# Mutating a nanobody against 4-diphosphocytidyl-2-C-methyl-D-erythritol kinase

The target is 4-diphosphocytidyl-2-C-methyl-D-erythritol kinase from *Aurantimonas*, possibly one domain of it.

Target sequence: MGAAAAPISGRKPFRGMAPKGYRLRMMEPGEAEALLAIRHAAAKPGAQPLAMAEFIRLLLAHEVYVAVAKREDRAVGYAVAGGQGPIYWLVEHNVAPDHRGRGVGTALLDAVTRRARWFGHRTLALAGPVGQDGDASFFRHCGFMPMSRAELPLRPDRDPPPETPVVAATVMVKRL

Starting nanobody, numbered sequentially along the chain: EVQLVESGGGLVQAGGSLRLSCVASGITIDRNILAWYRQPPGNERDWVATISRSSTFYADSVKGRFTVSRDNAKNTLYLQMNSLEPEDTATYYCWDFDSSIWGQGTLVTVSS

Modelled complex:
């Protein structure tokens, strides 16, 4: 596990957060194939697949949150996030289709949110399309609102760009 | 100290119009990112509209019917609400992004 993938100080916020039958944790070594399978299963028709090497680079550059179904003892959802100064960017947020509607997506978002607060980030932001089914509706109901990327409180000389570039002019944000 | 005070709520018939006001102090309204939210009875607070120096944004449920604007001379944010529907019944709140300060809210009731 690379140092960027497993910051020690953030693990305590996971206690008591998952809905019954599920557990949240950070990604463990050897999980990239399982998480990519979730990504493919969650993808909308016509979405371009991501090659394994590209997916691994994404995971290694970020903090990766995993939801585990206790009965199956397997990953059924994940989120990928990383910081840029006062902003914590949510890059991916996917739940296996047969586990949707059970609070897993909300629990993953709660974990990301608590980690952002723990690190002192003031704003949680979506780096573009994150997940697939009704993404705008889900995040809107979780308190996100649209905002111009140019108006984010970033200082380019102090807040280097994230590993995954944000290209959309409009982003969805939640003040923490 | 930042303060936001909403007014202009009331009872209105479906199809009618209201204009809500949010008077600000402690901030300069032309520079801040401000939003309107609403909380329907028995439900959670829901985003309605955002205004920044460069852009305005609206929830899909209100596009074409609601307009957010500001009057810098009066340091006041407005929400013009047209073609009101019973589903628009809620307490409406003004909110400042940088300070995270909420106003106290103004109740809008739309009767059929």
């Amino acid at each position: 596990m690379g140092a960027a993938a497993a910051p020690i100080s953030g693990r305590k916020p996971f206690r008591g957060m998952a809905p019954k039958g599920y557990r949240l944790r950070m990604m463990e070594p050897g999980e990239a194939e399982a998480l990519l399978a979730i990504r493919h299963a969650a993808a909308k028709p016509g979405a371009q697949p991501l090659a394994m090497a590209e997916f691994i680079r994404l995971l290694l550059a970020h903090e990766v949150y995993v939801a585990v179904a206790k009965r199956e003892d397997r990953a059924v959802g994940y989120a990928v996030a990383g910081g840029q100064g006062p902003i914590y960017w949510l890059v991916e947020h996917n739940v296996a289709p047969d586990h949707r509607g059970r609070g897993v997506g909300t629990a993953l978002l709660d974990a990301v949110t608590r980690r952002a607060r723990w690190f002192g980030h003031r704003t949680l932001a979506l780096a573009g399309p994150v997940g697939q089914d009704g993404d705008a509706s889900f995040f809107r109901h979780c308190g996100f609102m649209p905002m111009s990327r140019a108006e984010l409180p970033l200082r380019p000389d102090r807040d280097p760009p994230p590993e995954t570039p944000v290209v959309a002019a409009t982003v969805m944000v939640k003040r923490l | 100290e930042v303060q936001l005070v909403e007014s202009g709520g009331g009872l209105v018939q479906a199809g009618g119009s209201l204009r809500l006001s949010c008077v600000a102090s402690g901030i300069t309204i032309d520079r801040n990112i401000l939003a309107w939210y609403r909380q329907p009875p028995g439900n959670e607070r829901d985003w309605v509209a955002t205004i920044s120096r460069s852009s305005t944004f609206y929830a899909d449920s209100v596009k074409g019917r609601f307009t957010v604007s500001r009057d810098n001379a009066k340091n006041t944010l407005y929400l013009q609400m047209n073609s009101l529907e019973p589903e628009d019944t809620a307490t409406y709140y003004c909110w400042d992004f940088d300070s995270s300060i909420w106003g106290q809210g103004t109740l809008v009731t739309v009767s059929s």

All structures and binding changes described here are computed predictions, not experimental observations.

## Design 1: Ser100 to Ala

If binder Ser100 were changed to Ala, binding would probably improve over the starting nanobody, our first reference. In CDR3, the serine only grazes target Arg175, whereas alanine packs against it. Binder Asp98 also gains a backbone hydrogen bond to target Arg122. Arginine has a hydrocarbon stem beneath its charged tip, which may suit a methyl group better than a hydroxyl. Ala100 is carried forward.

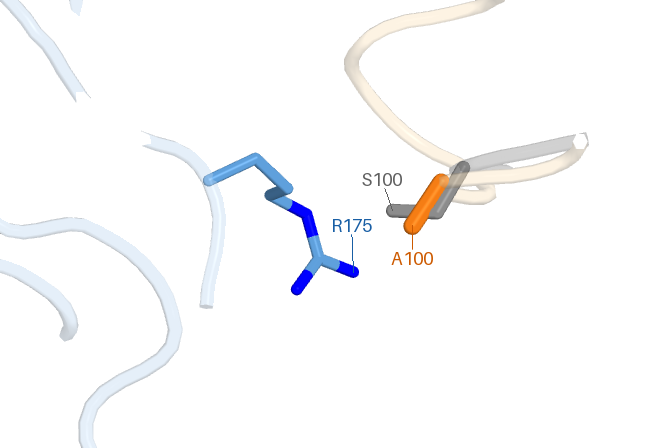
Binder Ser100 to Ala beside target Arg175, with the old side chain in gray, the new one in orange and target residues in blue. Throughout, dashed lines are the polar contacts of just the one model drawn; only those that persist from model to model count as bonds in the text.

## Design 2: Ala35 to Trp

In silico, mutating binder Ala35 to Trp should sharply lower affinity. This CDR1 alanine lies just within reach of target Met145, and with tryptophan there is no reliable docked pose to examine. A plausible explanation is that the large indole cannot fit where a methyl group sat. Ala35 stays.

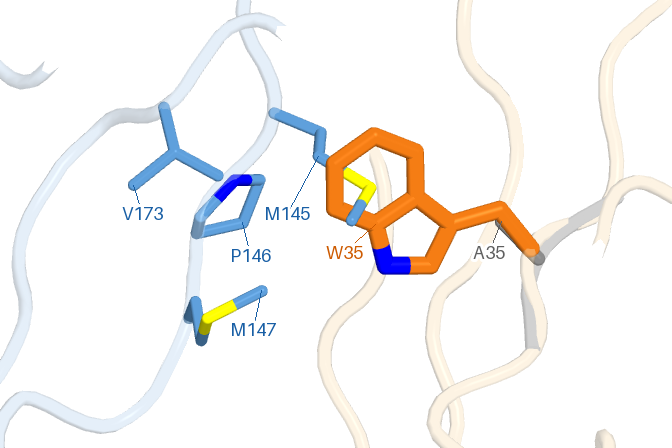
Ala35 to Trp, laid onto the earlier design's pose, with target Met145, Pro146, Met147 and Val173.

## Design 3: Ser54 to Thr

Relative to the reference, binder Ser54 to Thr seems to leave predicted complex formation unaffected. This CDR2 serine hydrogen bonds to target Glu151, in a helix, through both backbone and side chain. Threonine keeps both bonds and adds some packing on the glutamate. The shared hydroxyl appears to do the useful work, and Ser54 is retained.

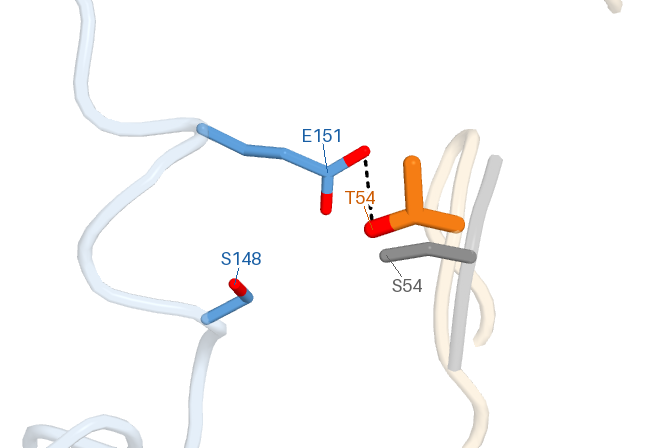
Ser54 to Thr, with target Ser148 and Glu151.

## Design 4: Phe57 to Gln

If binder Phe57 to Gln is tested, it is expected to come out far behind the reference. The CDR2 phenylalanine rests on target Pro146, Met147 and Thr170, a largely nonpolar strand surface. The glutamine variant cannot be placed on the target with confidence. Burying an amide without good hydrogen bonding partners is costly, so glutamine is probably too polar for this patch. The mutation is discarded.

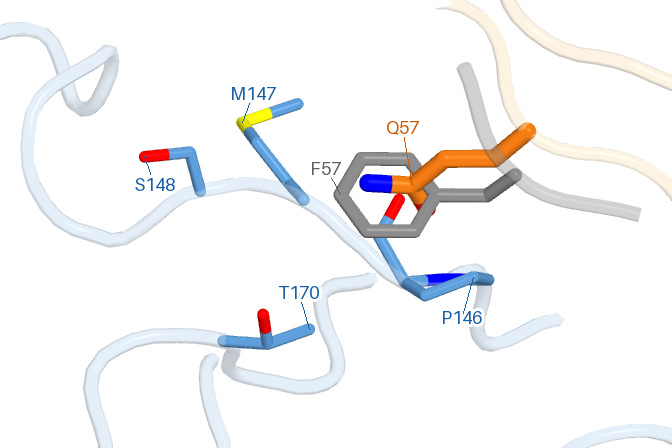
Phe57 to Gln, with target Pro146, Met147, Ser148 and Thr170.

## Design 5: Ser55 to Thr

If binder Ser55 were replaced by Thr, binding would probably be unchanged. The serine, in CDR2, brushes target Ser148, and threonine makes no persistent contact at all. Losing so marginal a contact apparently costs little. The reference keeps Ser55.

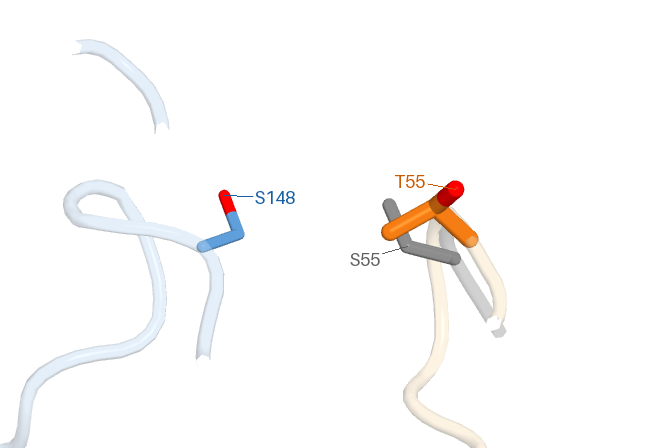
Ser55 to Thr near target Ser148.

## Design 6: Ile33 to Val

In silico, binder Ile33 to Val should raise affinity. Both residues pack on target Met147 from CDR1, so the contacts alone do not explain the gain. Valine keeps the branched, nonpolar character of isoleucine with one carbon fewer, and its shape may simply settle more comfortably against the methionine. Val33 joins Ala100 in the reference.

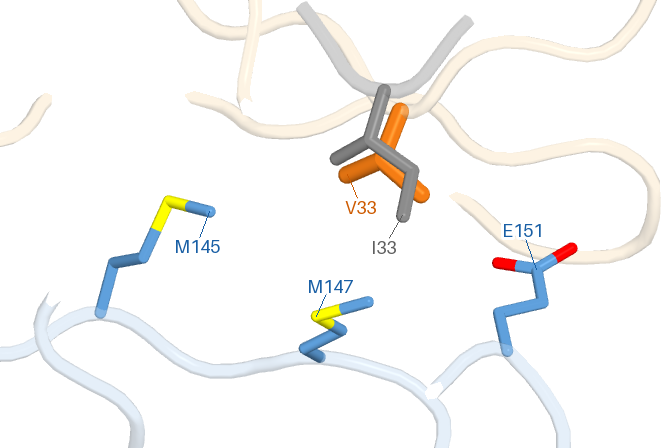
Ile33 to Val, with target Met145, Met147 and Glu151.

## Design 7: Phe57 to Ile

Relative to the reference, binder Phe57 to Ile is predicted to favor complex formation. Isoleucine keeps the packing on target Pro146 and Met147 but no longer reaches Thr170.

Other contacts rearrange. Binder Tyr37, in the framework, now packs on target Met145, and binder Thr50 hydrogen bonds to the backbone of target Pro146. Binder Ser52 trades its hydrogen bond to target Glu151 for packing, while binder Arg53 loses its backbone bond to that residue. A compact hydrophobic side chain may let the nanobody sit closer to the strand, outweighing the lost bonds. Ile57 is carried forward.

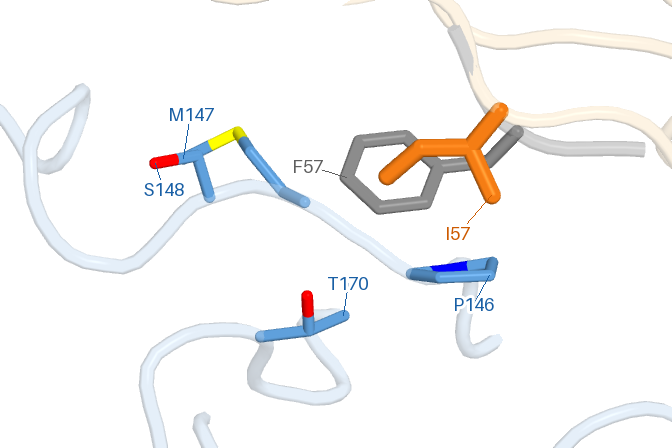
Phe57 to Ile, with target Pro146, Met147, Ser148 and Thr170.

## Design 8: Ser52 to Pro

If binder Ser52 to Pro is tested, it should fall well behind the reference in predicted binding. Both residues pack on target Glu151, so the contacts give no reason for the drop. Proline restricts backbone geometry and lacks both an amide hydrogen and a hydroxyl, which could disturb the shape of CDR2. Ser52 stays.

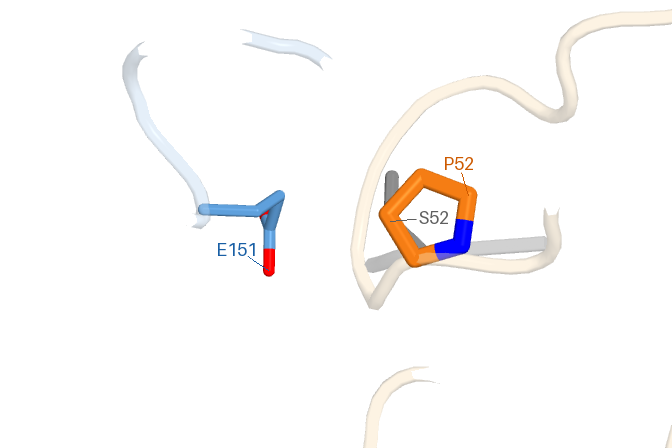
Ser52 to Pro beside target Glu151.

## Design 9: Val33 to Leu

If binder Val33 were changed to Leu, binding would probably stay about the same. In the current reference, valine packs on target Met147 and Glu151, whereas leucine packs on Met145 and Met147. Binder Thr50 gains packing on target Met147, and binder Ser52 and Arg53 recover their hydrogen bonds to target Glu151. Against this, binder Tyr37 leaves target Met145 and binder Phe97 leaves target Met147.

The gains and losses seem to cancel. Since leucine is as large as isoleucine, size alone is unlikely to explain valine's advantage in design 6. Val33 is retained.

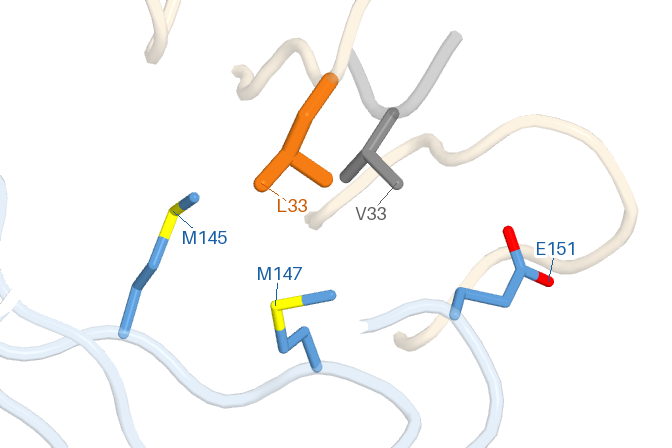
Val33 to Leu, with target Met145, Met147 and Glu151.

## Design 10: Phe97 to Leu

In silico, binder Phe97 to Leu should lower affinity substantially. This CDR3 ring spans target Thr123, Met147, Val173 and Arg175, and its backbone hydrogen bonds to Arg175. Leucine preserves that bond and packs on target Met145, Met147 and Arg175, but misses Thr123 and Val173.

A hydrogen bond gained between binder Ser54 and target Glu151 does not compensate. The site appears to need the breadth of an aromatic ring as well as its hydrophobicity. Phe97 stays.

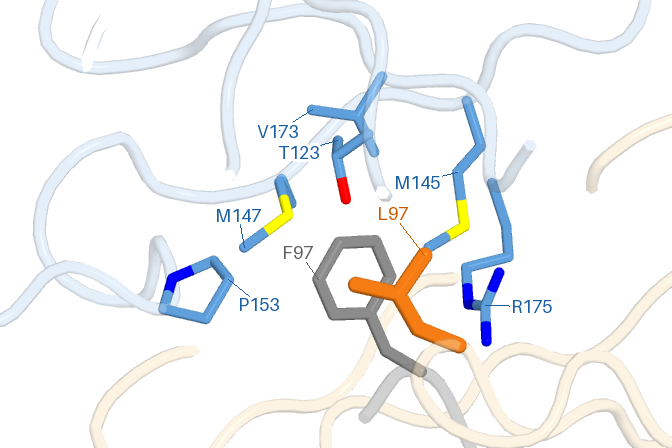
Phe97 to Leu, with target Thr123, Met145, Met147, Val173 and Arg175.

## Design 11: Asp98 to Tyr

Relative to the reference, binder Asp98 to Tyr seems to make no difference to predicted complex formation. The backbone hydrogen bond from this CDR3 position to target Arg175 survives, as a main-chain interaction often can. Tyrosine adds a hydrogen bond to the backbone of target Glu151, and binder Asp46 gains a salt bridge with target Arg140. These bring no net benefit, perhaps because exposed polar contacts compete with water. Asp98 is kept.

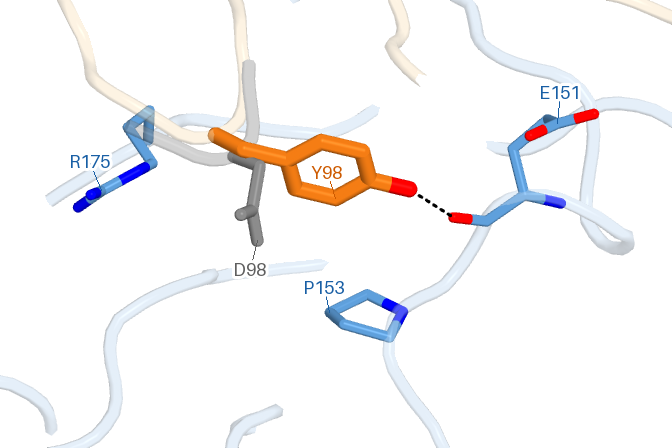
Asp98 to Tyr, with target Glu151, Pro153 and Arg175.

## Design 12: Ile57 to Tyr

If binder Ile57 to Tyr is tested, it is expected to trail the reference by a wide margin. Like isoleucine, tyrosine packs on target Pro146 and Met147, and it adds both packing and a hydrogen bond to Thr170.

However, the rearrangement of design 7 is reversed. Binder Tyr37 loses target Met145, and binder Thr50 loses its bond to target Pro146. Binder Ser52 gives up its packing on target Glu151 and, with binder Arg53, hydrogen bonds to it again. The ring may hold the nanobody off the strand, and its hydroxyl may be costly to bury. More contacts at the mutated residue need not make a better interface, and Ile57 stays.

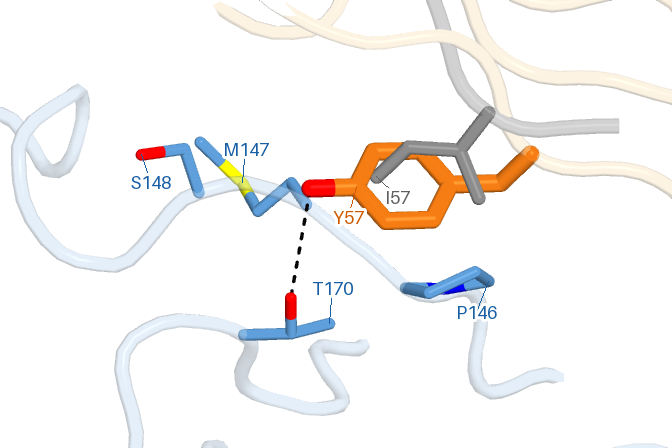
Ile57 to Tyr, with target Pro146, Met147, Ser148 and Thr170.

## Design 13: Val33 to Ala

If binder Val33 were shortened to Ala, binding would probably be severely compromised. Valine packs on target Met147 and Glu151, but alanine scarcely reaches Met147. Binder Tyr37 also loses target Met145, and binder Ala100 loses target Arg175.

New hydrogen bonds from binder Ser54 to target Glu151, and packing of binder Phe97 on target Lys174, do not rescue the design. A lone methyl group probably leaves a gap over the methionine that valine, leucine and isoleucine can all fill. Val33 remains.

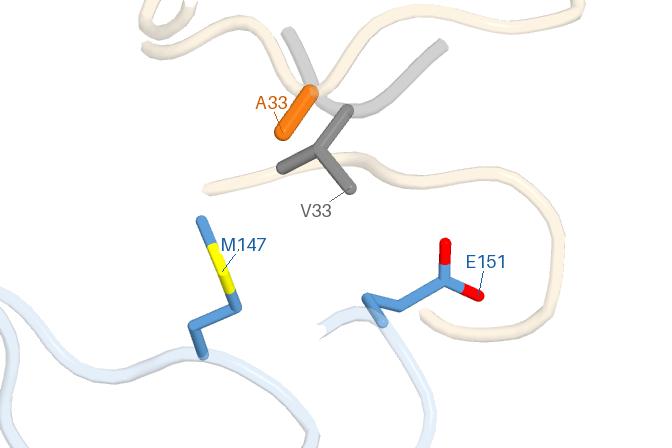
Val33 to Ala, with target Met147 and Glu151.

## Design 14: Ser55 to Gly

In silico, binder Ser55 to Gly should increase affinity. Neither residue makes a lasting contact with the target here. The change appears next door, where binder Ser54 gains packing on target Glu151 and hydrogen bonds to it through backbone and side chain.

Glycine can adopt backbone angles that are unfavorable for serine or threonine, so it may let the CDR2 turn present Ser54 more effectively. This would also fit the neutral result with threonine. Gly55 enters the reference.

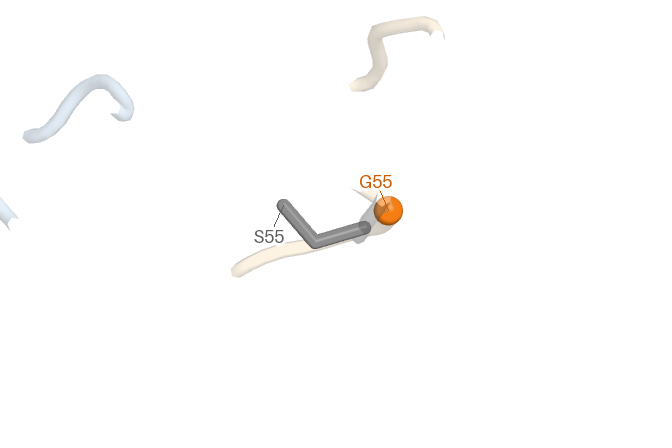
Ser55 to Gly, with no target residue close enough to be drawn.

## Design 15: Phe97 to Trp

Relative to the reference, binder Phe97 to Trp is predicted to leave complex formation essentially unaffected. Tryptophan keeps the packing on target Thr123, Met145, Met147, Val173 and Arg175, along with the backbone bond to Arg175, and also reaches Lys174. Binder Glu44 gains packing and a hydrogen bond with target His141. Either ring appears broad enough to cover the site, with no clear reward for extra bulk. Phe97 is retained.

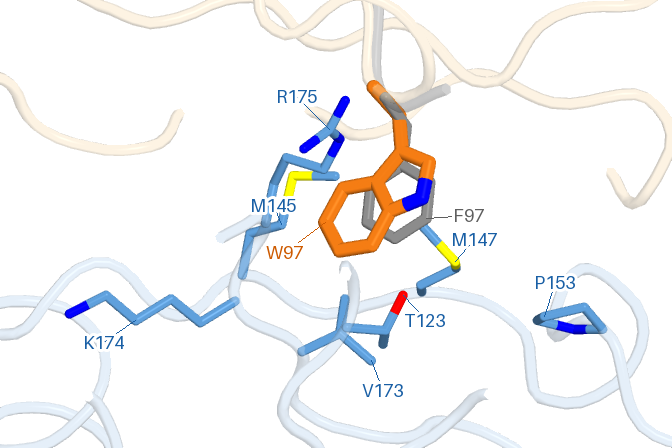
Phe97 to Trp, with target Thr123, Met145, Met147, Val173, Lys174 and Arg175.

## The final nanobody

The best design overall is design 14, which combines Ile33 to Val, Ser55 to Gly, Phe57 to Ile and Ser100 to Ala. It is predicted to bind far better than the starting nanobody, and its interface is modelled with confidence.

Final sequence: EVQLVESGGGLVQAGGSLRLSCVASGITIDRNVLAWYRQPPGNERDWVATISRSGTIYADSVKGRFTVSRDNAKNTLYLQMNSLEPEDTATYYCWDFDSAIWGQGTLVTVSS

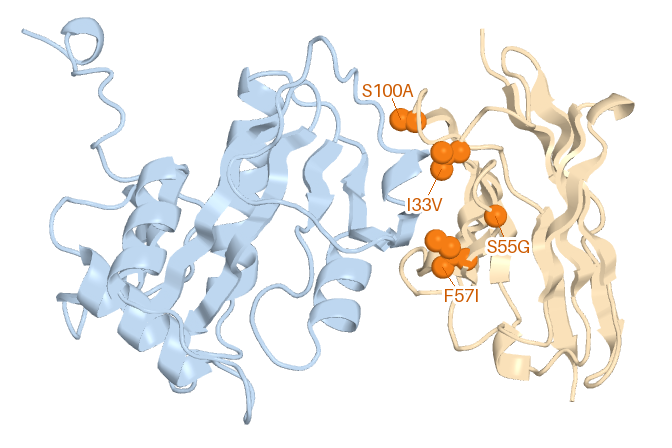
The final complex, with the target in pale blue, the binder in pale orange and the side chains that differ from the start as orange spheres.

## What this target wants from a binder

The predictions favor well-fitted hydrophobic cover for the target strand running from Met145 to Met147. Binder Val33, Tyr37, Trp47, Ile57, Trp95 and Phe97 provide it. Position 33 does best with valine or leucine, position 57 with the compact isoleucine, and position 97 with an aromatic ring, either phenylalanine or tryptophan, that also reaches target Thr123 and Val173.

Target Arg175 is held by packing from binder Trp95, Phe97 and the small, nonpolar Ala100, and by backbone hydrogen bonds from positions 97 and 98. Target Glu151 pairs with a hydroxyl residue at binder position 54, apparently helped by glycine at 55. Binder Thr50 bonds to the backbone of target Pro146, while binder Asp46 and Asp98 form salt bridges with target Arg140 and Arg122, although tyrosine serves about as well at 98.

The predictions disfavor a bulky tryptophan at binder position 35, proline at 52, and the polar groups of glutamine or tyrosine at 57. They also disfavor shrinking position 33 to alanine or 97 to leucine. Throughout, a close fit over the two target methionines appears to matter more than additional polar contacts around them.